The target is a MoaD/ThiS family protein from Actinomycetes, with the sequence: MPHLIVPGSWHNVTSGKVRSELPAANLRELLDTFVRSHPEAGYRLYSPAGELLPYHLFLVDGEQVPRTTPADDVELAPGSRVEIIAPLAGG

The starting design is a 71-residue minibinder, with the sequence: PSAMVRRLIKVVKEAIKNGETDKKEILRKLFKEVPEDLKEVVESQFEGFAAYGKKGLKYFLEELEEIADNQ

Predicted structure:
């Protein structure tokens, strides 16, 4: 299963769970599955209409996902490492 | 902790305290606190939260405070 690593600044919306293993074939499915388990994280990821918000950076196996690539089109392999990077965390 | 993030927190707290409803004015104040290369990101993040109405400022503040606490 893919691994999802969330920003450390998400402690309160994930009850401190920084790493998850979640069944998903693509990035959109991974994020959807994560939000079902952690609904309060949803407002950081999705608009009220369900569209992915554009301000996070996503890394898949260390490589940045271009902001122009739809999340549905970002395929994940078994054991893929997906990181969500909050935009202001690096100071 | 990032001094910039703390300044953003101050802007959002004052907007909530004052009941500010003018999203353009809040954004203008946020823009005073960020370098040019981060304005697009901050605008995108603010607009994402602002789409949730009045709750949006509270959500934005919560994320900013967690970023500051994690730095």

The site on the target includes a polar patch at Ser9 and Asn12, a stretch from Tyr43 and the positively charged Arg44 to Pro48, and a largely hydrophobic surface formed by Tyr55, Pro87 and Leu88. The binder meets it mainly with its third and fourth helices. All structures and binding outcomes here are computed, not measured. Each variant carries edits to the binder and is compared with the reference, the best design so far, from which it is made.

If Glu62Gln and Glu66Asp are made, the binder is predicted to bind far better. Both lie in helix 4. Gln62 gives up a hydrogen bond to target Tyr43, while Asp66 keeps the hydrogen bond to target Asn12 and the salt bridge to target Arg44. A shorter acid may hold these partners at less cost in flexibility, although the two edits cannot be separated. This variant becomes the reference.

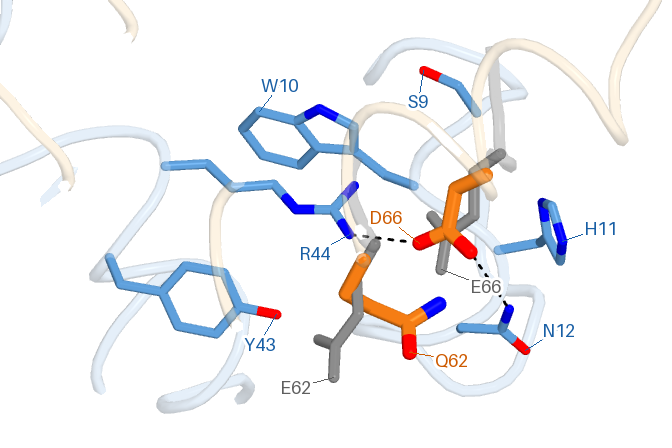
Glu66Asp and Glu62Gln near target Asn12, Tyr43 and Arg44, with old side chains gray, new ones orange and target residues blue. Each close-up shows one of several predicted models, with close polar atoms joined by dashes; the description keeps to bonds found in a majority of the models.

The Tyr59Leu, Asp66Glu form of the binder is expected to grip the target less tightly. Leu59, in helix 4, rests against target Tyr43 as the tyrosine does, and Glu66 retains the aspartate's polar partners. Elsewhere, binder Lys55 gains a hydrogen bond to target Tyr43, and binder Val41 loses target Leu88. The contacts give no clear cause, but the return to the longer acid is a plausible one. The reference stands.

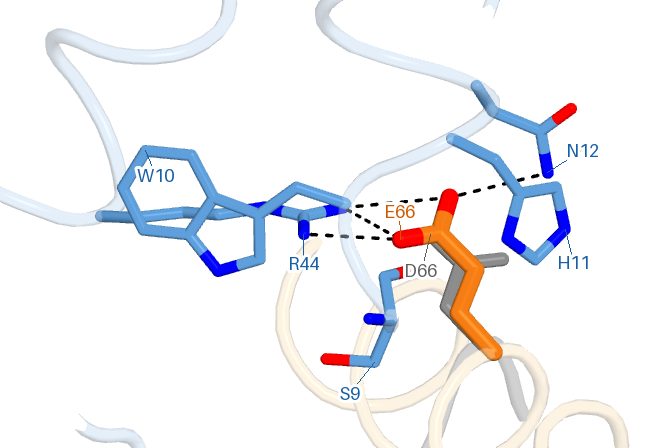
Asp66Glu beside target Ser9, Asn12 and Arg44.

The thing to know about Pro1Ser with Ser44Glu is that the pair strengthens the predicted interaction. Binder position 1 has no lasting contact with the target in either form. In helix 3, Ser44 only grazes target Pro54 and Tyr55, whereas Glu44 lies against that proline and forms a salt bridge with target Arg67. This added reach is the likelier source of the gain. Both edits are carried forward.

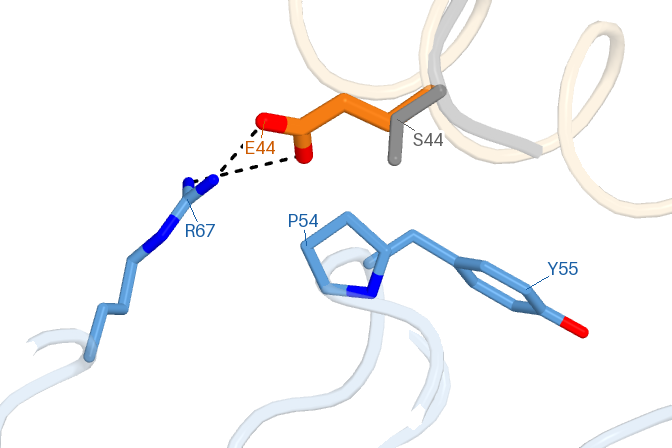
Ser44Glu beside target Pro54, Tyr55 and Arg67.

After Val41Ile, Gln45Met and Tyr59Leu, the binder is predicted to bind more tightly. In helix 3, Gln45 meets only target Tyr55, but Met45 spans target Tyr55, Pro87 and Leu88, a surface that should suit a flexible, nonpolar side chain. Ile41 keeps target Pro87 but loses Leu88, and Leu59 stays on target Tyr43. Binder Lys55 and Gln71 gain hydrogen bonds, while binder Ile67 sheds contacts. Methionine offers an attractive explanation, though it is not tested alone. All three edits enter the reference.

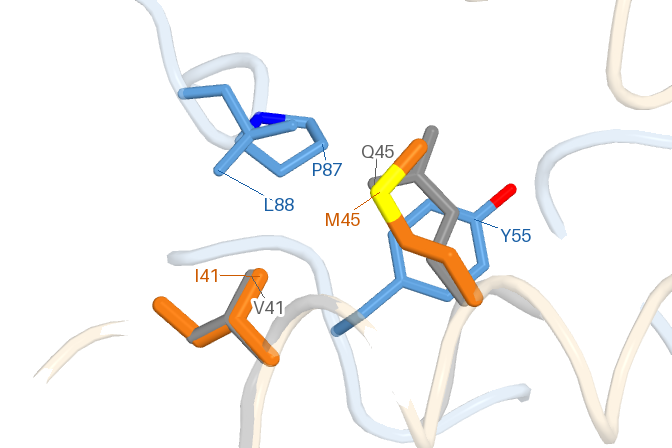
Val41Ile and Gln45Met beside target Tyr55, Pro87 and Leu88.

Leu38Ile, Ile41Pro and Tyr52Phe, all in helix 3, together seem to hurt modelled binding. Position 38 remains at the margin of the interface. Pro41 largely withdraws from target Pro87, and proline can also distort a helix. Phe52 preserves the ring's packing against target Tyr43, Ser47 and Pro48, but without a hydroxyl it loses the hydrogen bonds to the target backbone at Tyr46 and Ser47. Either loss could contribute, and the edits are dropped.

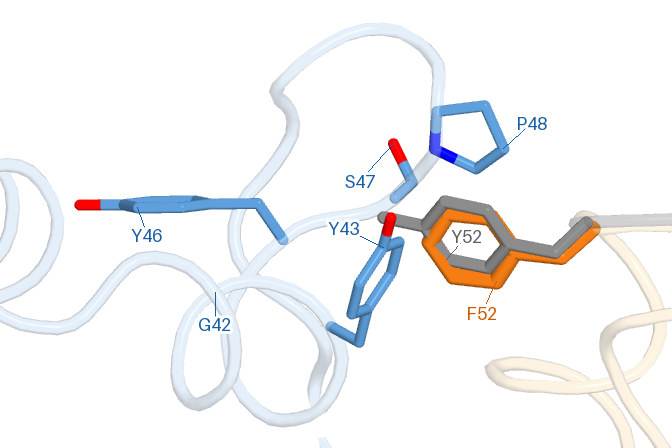
Tyr52Phe beside target Tyr43, Tyr46, Ser47 and Pro48.

If Leu59Met, Glu63Phe and Asp66Glu go ahead, the reference is expected to remain much the better binder. Positions 59 and 66 keep their partners. Between them in helix 4, Glu63 lies against target Arg44 and hydrogen-bonds to target Tyr55. Phe63 adds contact with target Pro87, but removes that bond and a negative charge beside the arginine. Extra packing may be poor compensation, and the longer acid at 66 may add to the cost.

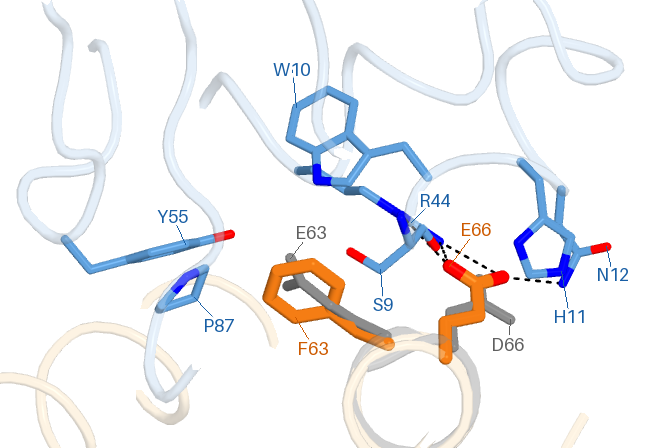
Asp66Glu and Glu63Phe beside target Asn12, Arg44, Tyr55 and Pro87.

If Val34Ala, Glu44Leu and Asn70Phe are made, the binder is predicted to bind about equally well. Position 34 sits in a loop with no settled target contact, and Phe70, in helix 4, covers target Gly8 and Ser9 as asparagine does. Leu44 keeps target Pro54 but forfeits the salt bridge, while binder Leu38 and Ile41 pick up target Leu88. The bridge may therefore be dispensable, or its loss may be offset. The reference is retained.

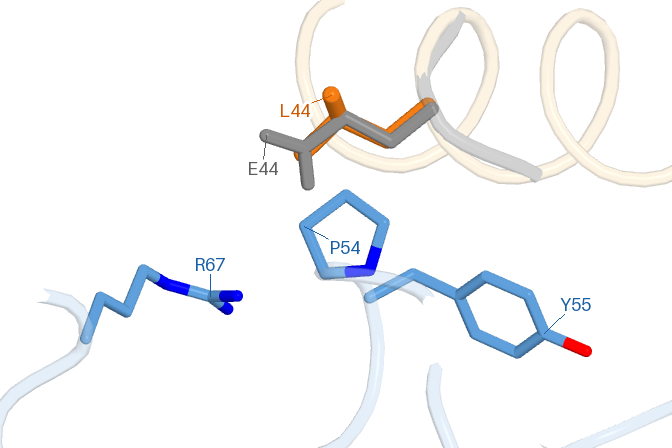
Glu44Leu beside target Pro54, Tyr55 and Arg67.

The Glu44Ser, Glu63Arg form has a far weaker computed grip on the target. Ser44 touches target Tyr55 in place of Pro54 and Arg67. Arg63 trades the hydrogen bond to target Tyr55 for one to target Ser9, and brings a positive charge close to target Arg44. Repulsion probably compounds the loss of contacts in helix 3. Neither edit is kept.

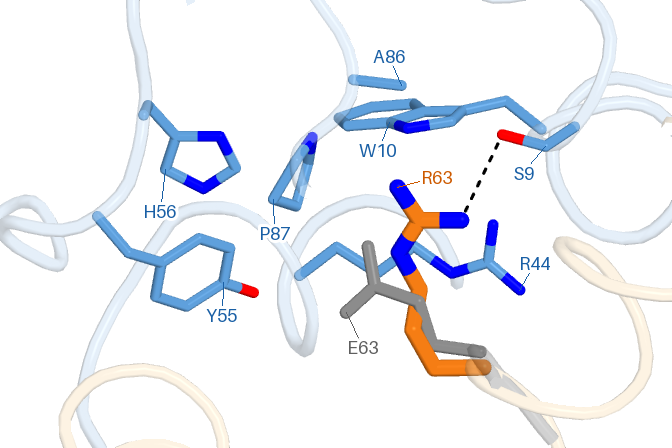
Glu63Arg beside target Ser9, Arg44 and Tyr55.

The point about Tyr52Val with Gln71His is that the pair weakens the modelled interaction. The short Val52 reaches only target Tyr43, giving up the tyrosine's other packing and its backbone hydrogen bonds. At the binder's C terminus, His71 loses the glutamine's hydrogen bond to the backbone of target Leu88. Both positions may share in the decline, and the reference is unchanged.

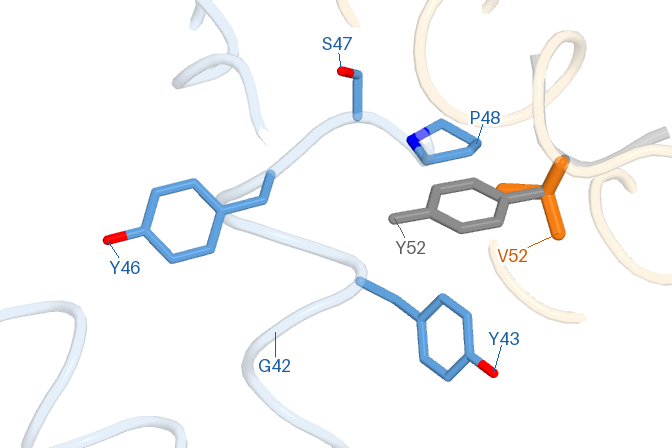
Tyr52Val beside target Tyr43, Tyr46, Ser47 and Pro48.

After Phe49Asp, Glu63Tyr and Ile67Arg, the binder is expected to bind far more loosely. It cannot be placed reliably on the target, so only the old contacts offer guidance. In the reference, Phe49 of helix 3 joins Glu63 against target Arg44 and Tyr55, and Ile67 of helix 4 touches target Pro87. Putting charges at two hydrophobic positions while removing the acid at 63 plausibly disrupts this arrangement. The variant is set aside.

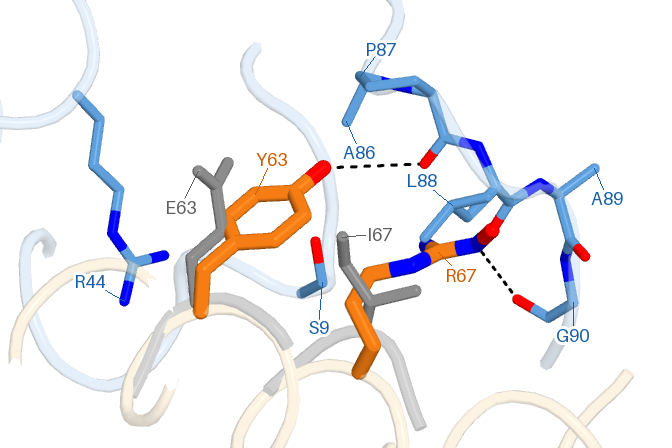
Glu63Tyr and Ile67Arg with target Ser9, Arg44, Pro87 and Leu88.

Tyr52Leu combined with Gln62Trp seems to hurt predicted binding severely. Leu52 still meets target Tyr43 and Pro48, but its side chain cannot hydrogen-bond to the backbone between them. Trp62 replaces a glutamine that scarcely contacts the target and settles against target Asn12, Val13 and Glu40. These new contacts either fail to repay the loss of tyrosine or are themselves unfavorable. The reference stands.

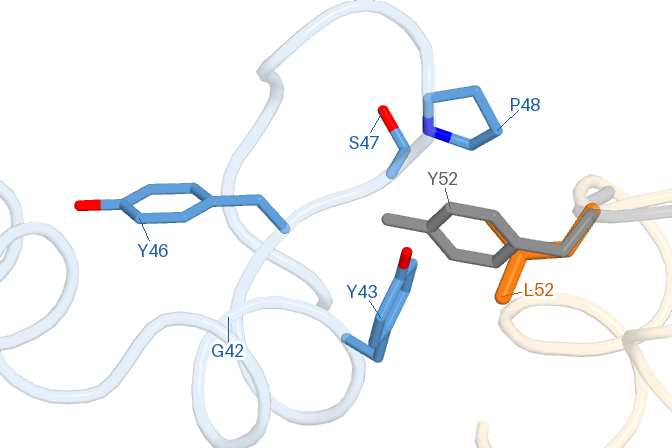
Tyr52Leu beside target Tyr43, Tyr46, Ser47 and Pro48.

If Tyr52Asn and Asp66Glu go ahead, the reference will be the better predicted binder by a wide margin. Asn52 is polar but apparently too short to replace the tyrosine's hydrogen bonds, and touches only target Tyr43. Glu66 still engages target Asn12 and Arg44. Nearby, binder Phe49 loses target Arg44 and binder Glu63 loses its bond to target Tyr55, suggesting that the disturbance spreads beyond the edited positions.

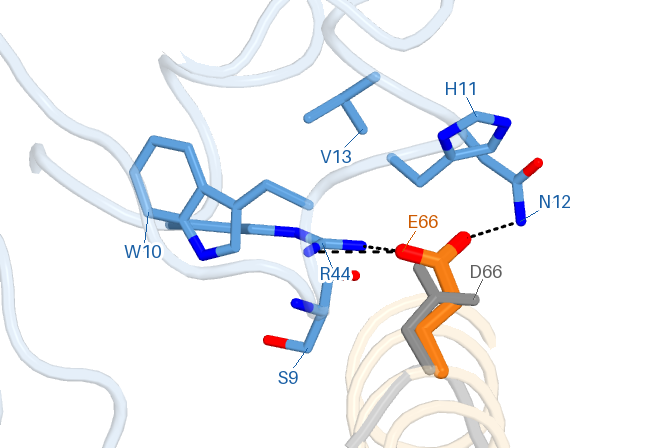
Asp66Glu beside target Ser9, Asn12 and Arg44.

If Glu63Val and Asp66Tyr are made, the binder is predicted to bind far worse. No dependable model of the complex emerges, so the new contacts are unknown. The edits remove both helix 4 acids that adjoin target Arg44, residues that also hydrogen-bond to target Tyr55 and Asn12. Loss of this polar network is a reasonable explanation. Neither edit is carried forward.

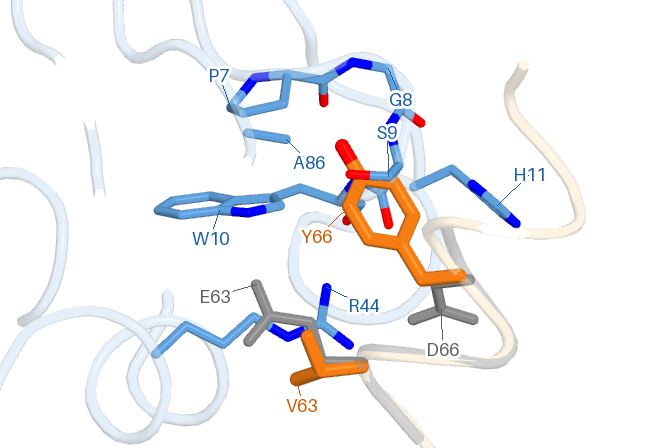
Asp66Tyr and Glu63Val, laid onto the reference's pose, near target Ser9, Trp10 and Arg44.

The Glu44Leu, Tyr52Gln form is expected to hold the target less tightly. Leu44 again keeps target Pro54 without the salt bridge, and Gln52 retains only target Pro48. Since Leu44 is tolerated in an earlier combination, suspicion falls mainly on the loss of the tyrosine's ring and hydroxyl. The reference is retained.

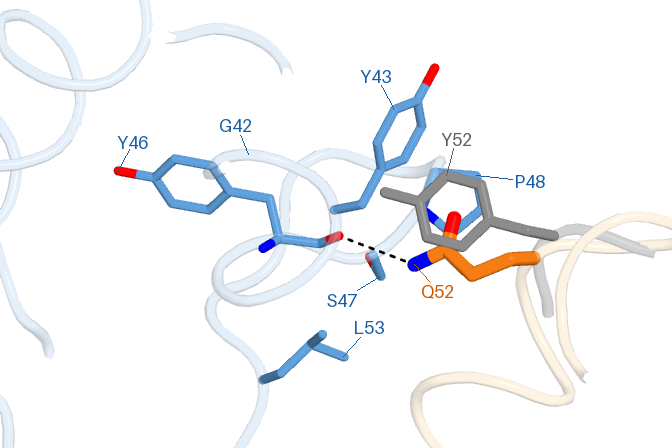
Tyr52Gln beside target Tyr43, Tyr46, Ser47 and Pro48.

What matters about Glu44Val with Glu63Leu is that the pair weakens the computed interaction. Val44 lies against target Pro54 and Tyr55 but cannot pair with target Arg67. Leu63 stays beside target Arg44, now with no complementary charge, and loses target Tyr55. The result is consistent with a preference for glutamate at 63, though both edits may contribute. Both are dropped.

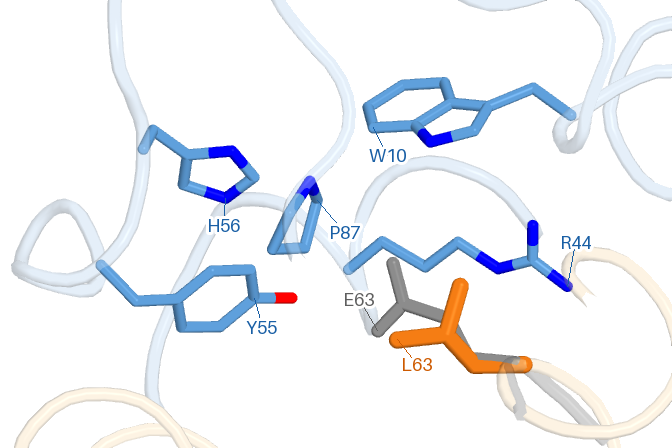
Glu63Leu beside target Arg44, Tyr55 and Pro87.

After Phe49Tyr and Leu64Met, the binder is predicted to bind more loosely. Tyr49 keeps target Arg44 but parts from target Tyr55, while Met64, in helix 4, makes fuller contact with target Leu88 than leucine does. The added hydroxyl may shift the ring unfavorably, although a cost from methionine cannot be excluded. The reference is unchanged.

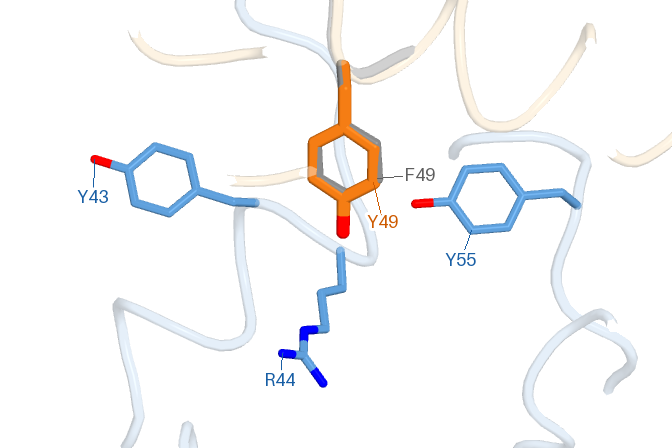
Phe49Tyr beside target Tyr43, Arg44 and Tyr55.

Leu59Phe, Glu63Thr and Gln71Met together appear to do great harm to modelled binding. Phe59 remains on target Tyr43, but binder Lys55 loses its hydrogen bond to that residue. Thr63 hydrogen-bonds to target Arg44 instead of Tyr55 and carries no charge. Met71 exchanges a backbone hydrogen bond at target Leu88 for packing against target Ala89, and binder Val42 also loses that leucine. Several losses probably add up, and the edits are not kept.

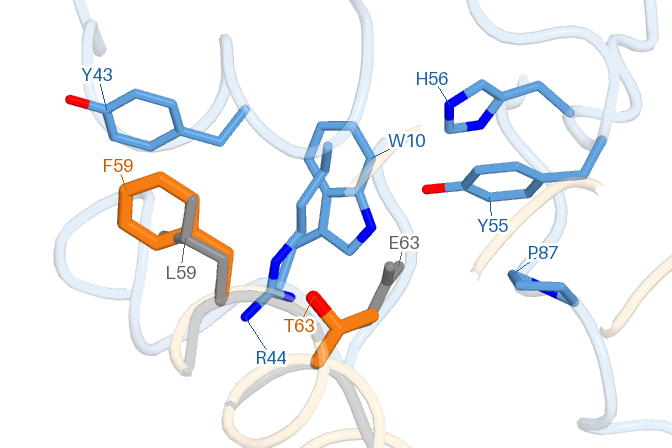
Glu63Thr and Leu59Phe beside target Tyr43, Arg44 and Tyr55.

The best design overall carries Pro1Ser, Val41Ile, Ser44Glu, Gln45Met, Tyr59Leu, Glu62Gln and Glu66Asp, and is predicted to bind far better than the start, with a confidently modelled interface. Its sequence is: SSAMVRRLIKVVKEAIKNGETDKKEILRKLFKEVPEDLKEIVEEMFEGFAAYGKKGLKLFLQELEDIADNQ

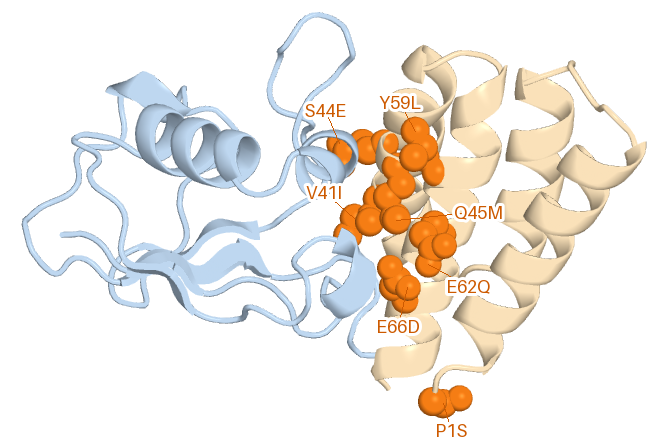
The whole final complex, with the target pale blue, the binder pale orange and side chains that differ from the start as orange spheres.

For this target, the predictions favor two binder acids beside target Arg44: glutamate at 63, which also bonds to target Tyr55, and the shorter aspartate at 66, which also bonds to target Asn12. On helix 3 they favor tyrosine at 52, whose ring packs while its hydroxyl reaches the target backbone, and phenylalanine at 49. Nonpolar side chains at 41, 42 and 45 cover target Tyr55, Pro87 and Leu88. Position 44 appears to suit a side chain that reaches target Pro54, with the salt bridge possibly optional. Binder Lys55 and Leu59 support the interface at target Tyr43, as does binder Gln71 at the backbone of target Leu88.

Because the edits come in groups, each preference is an inference. With that limit, the predictions argue against replacing binder Tyr52, placing a neutral or positive residue at 63, lengthening or removing the acid at 66, making 49 more polar, or putting proline at 41.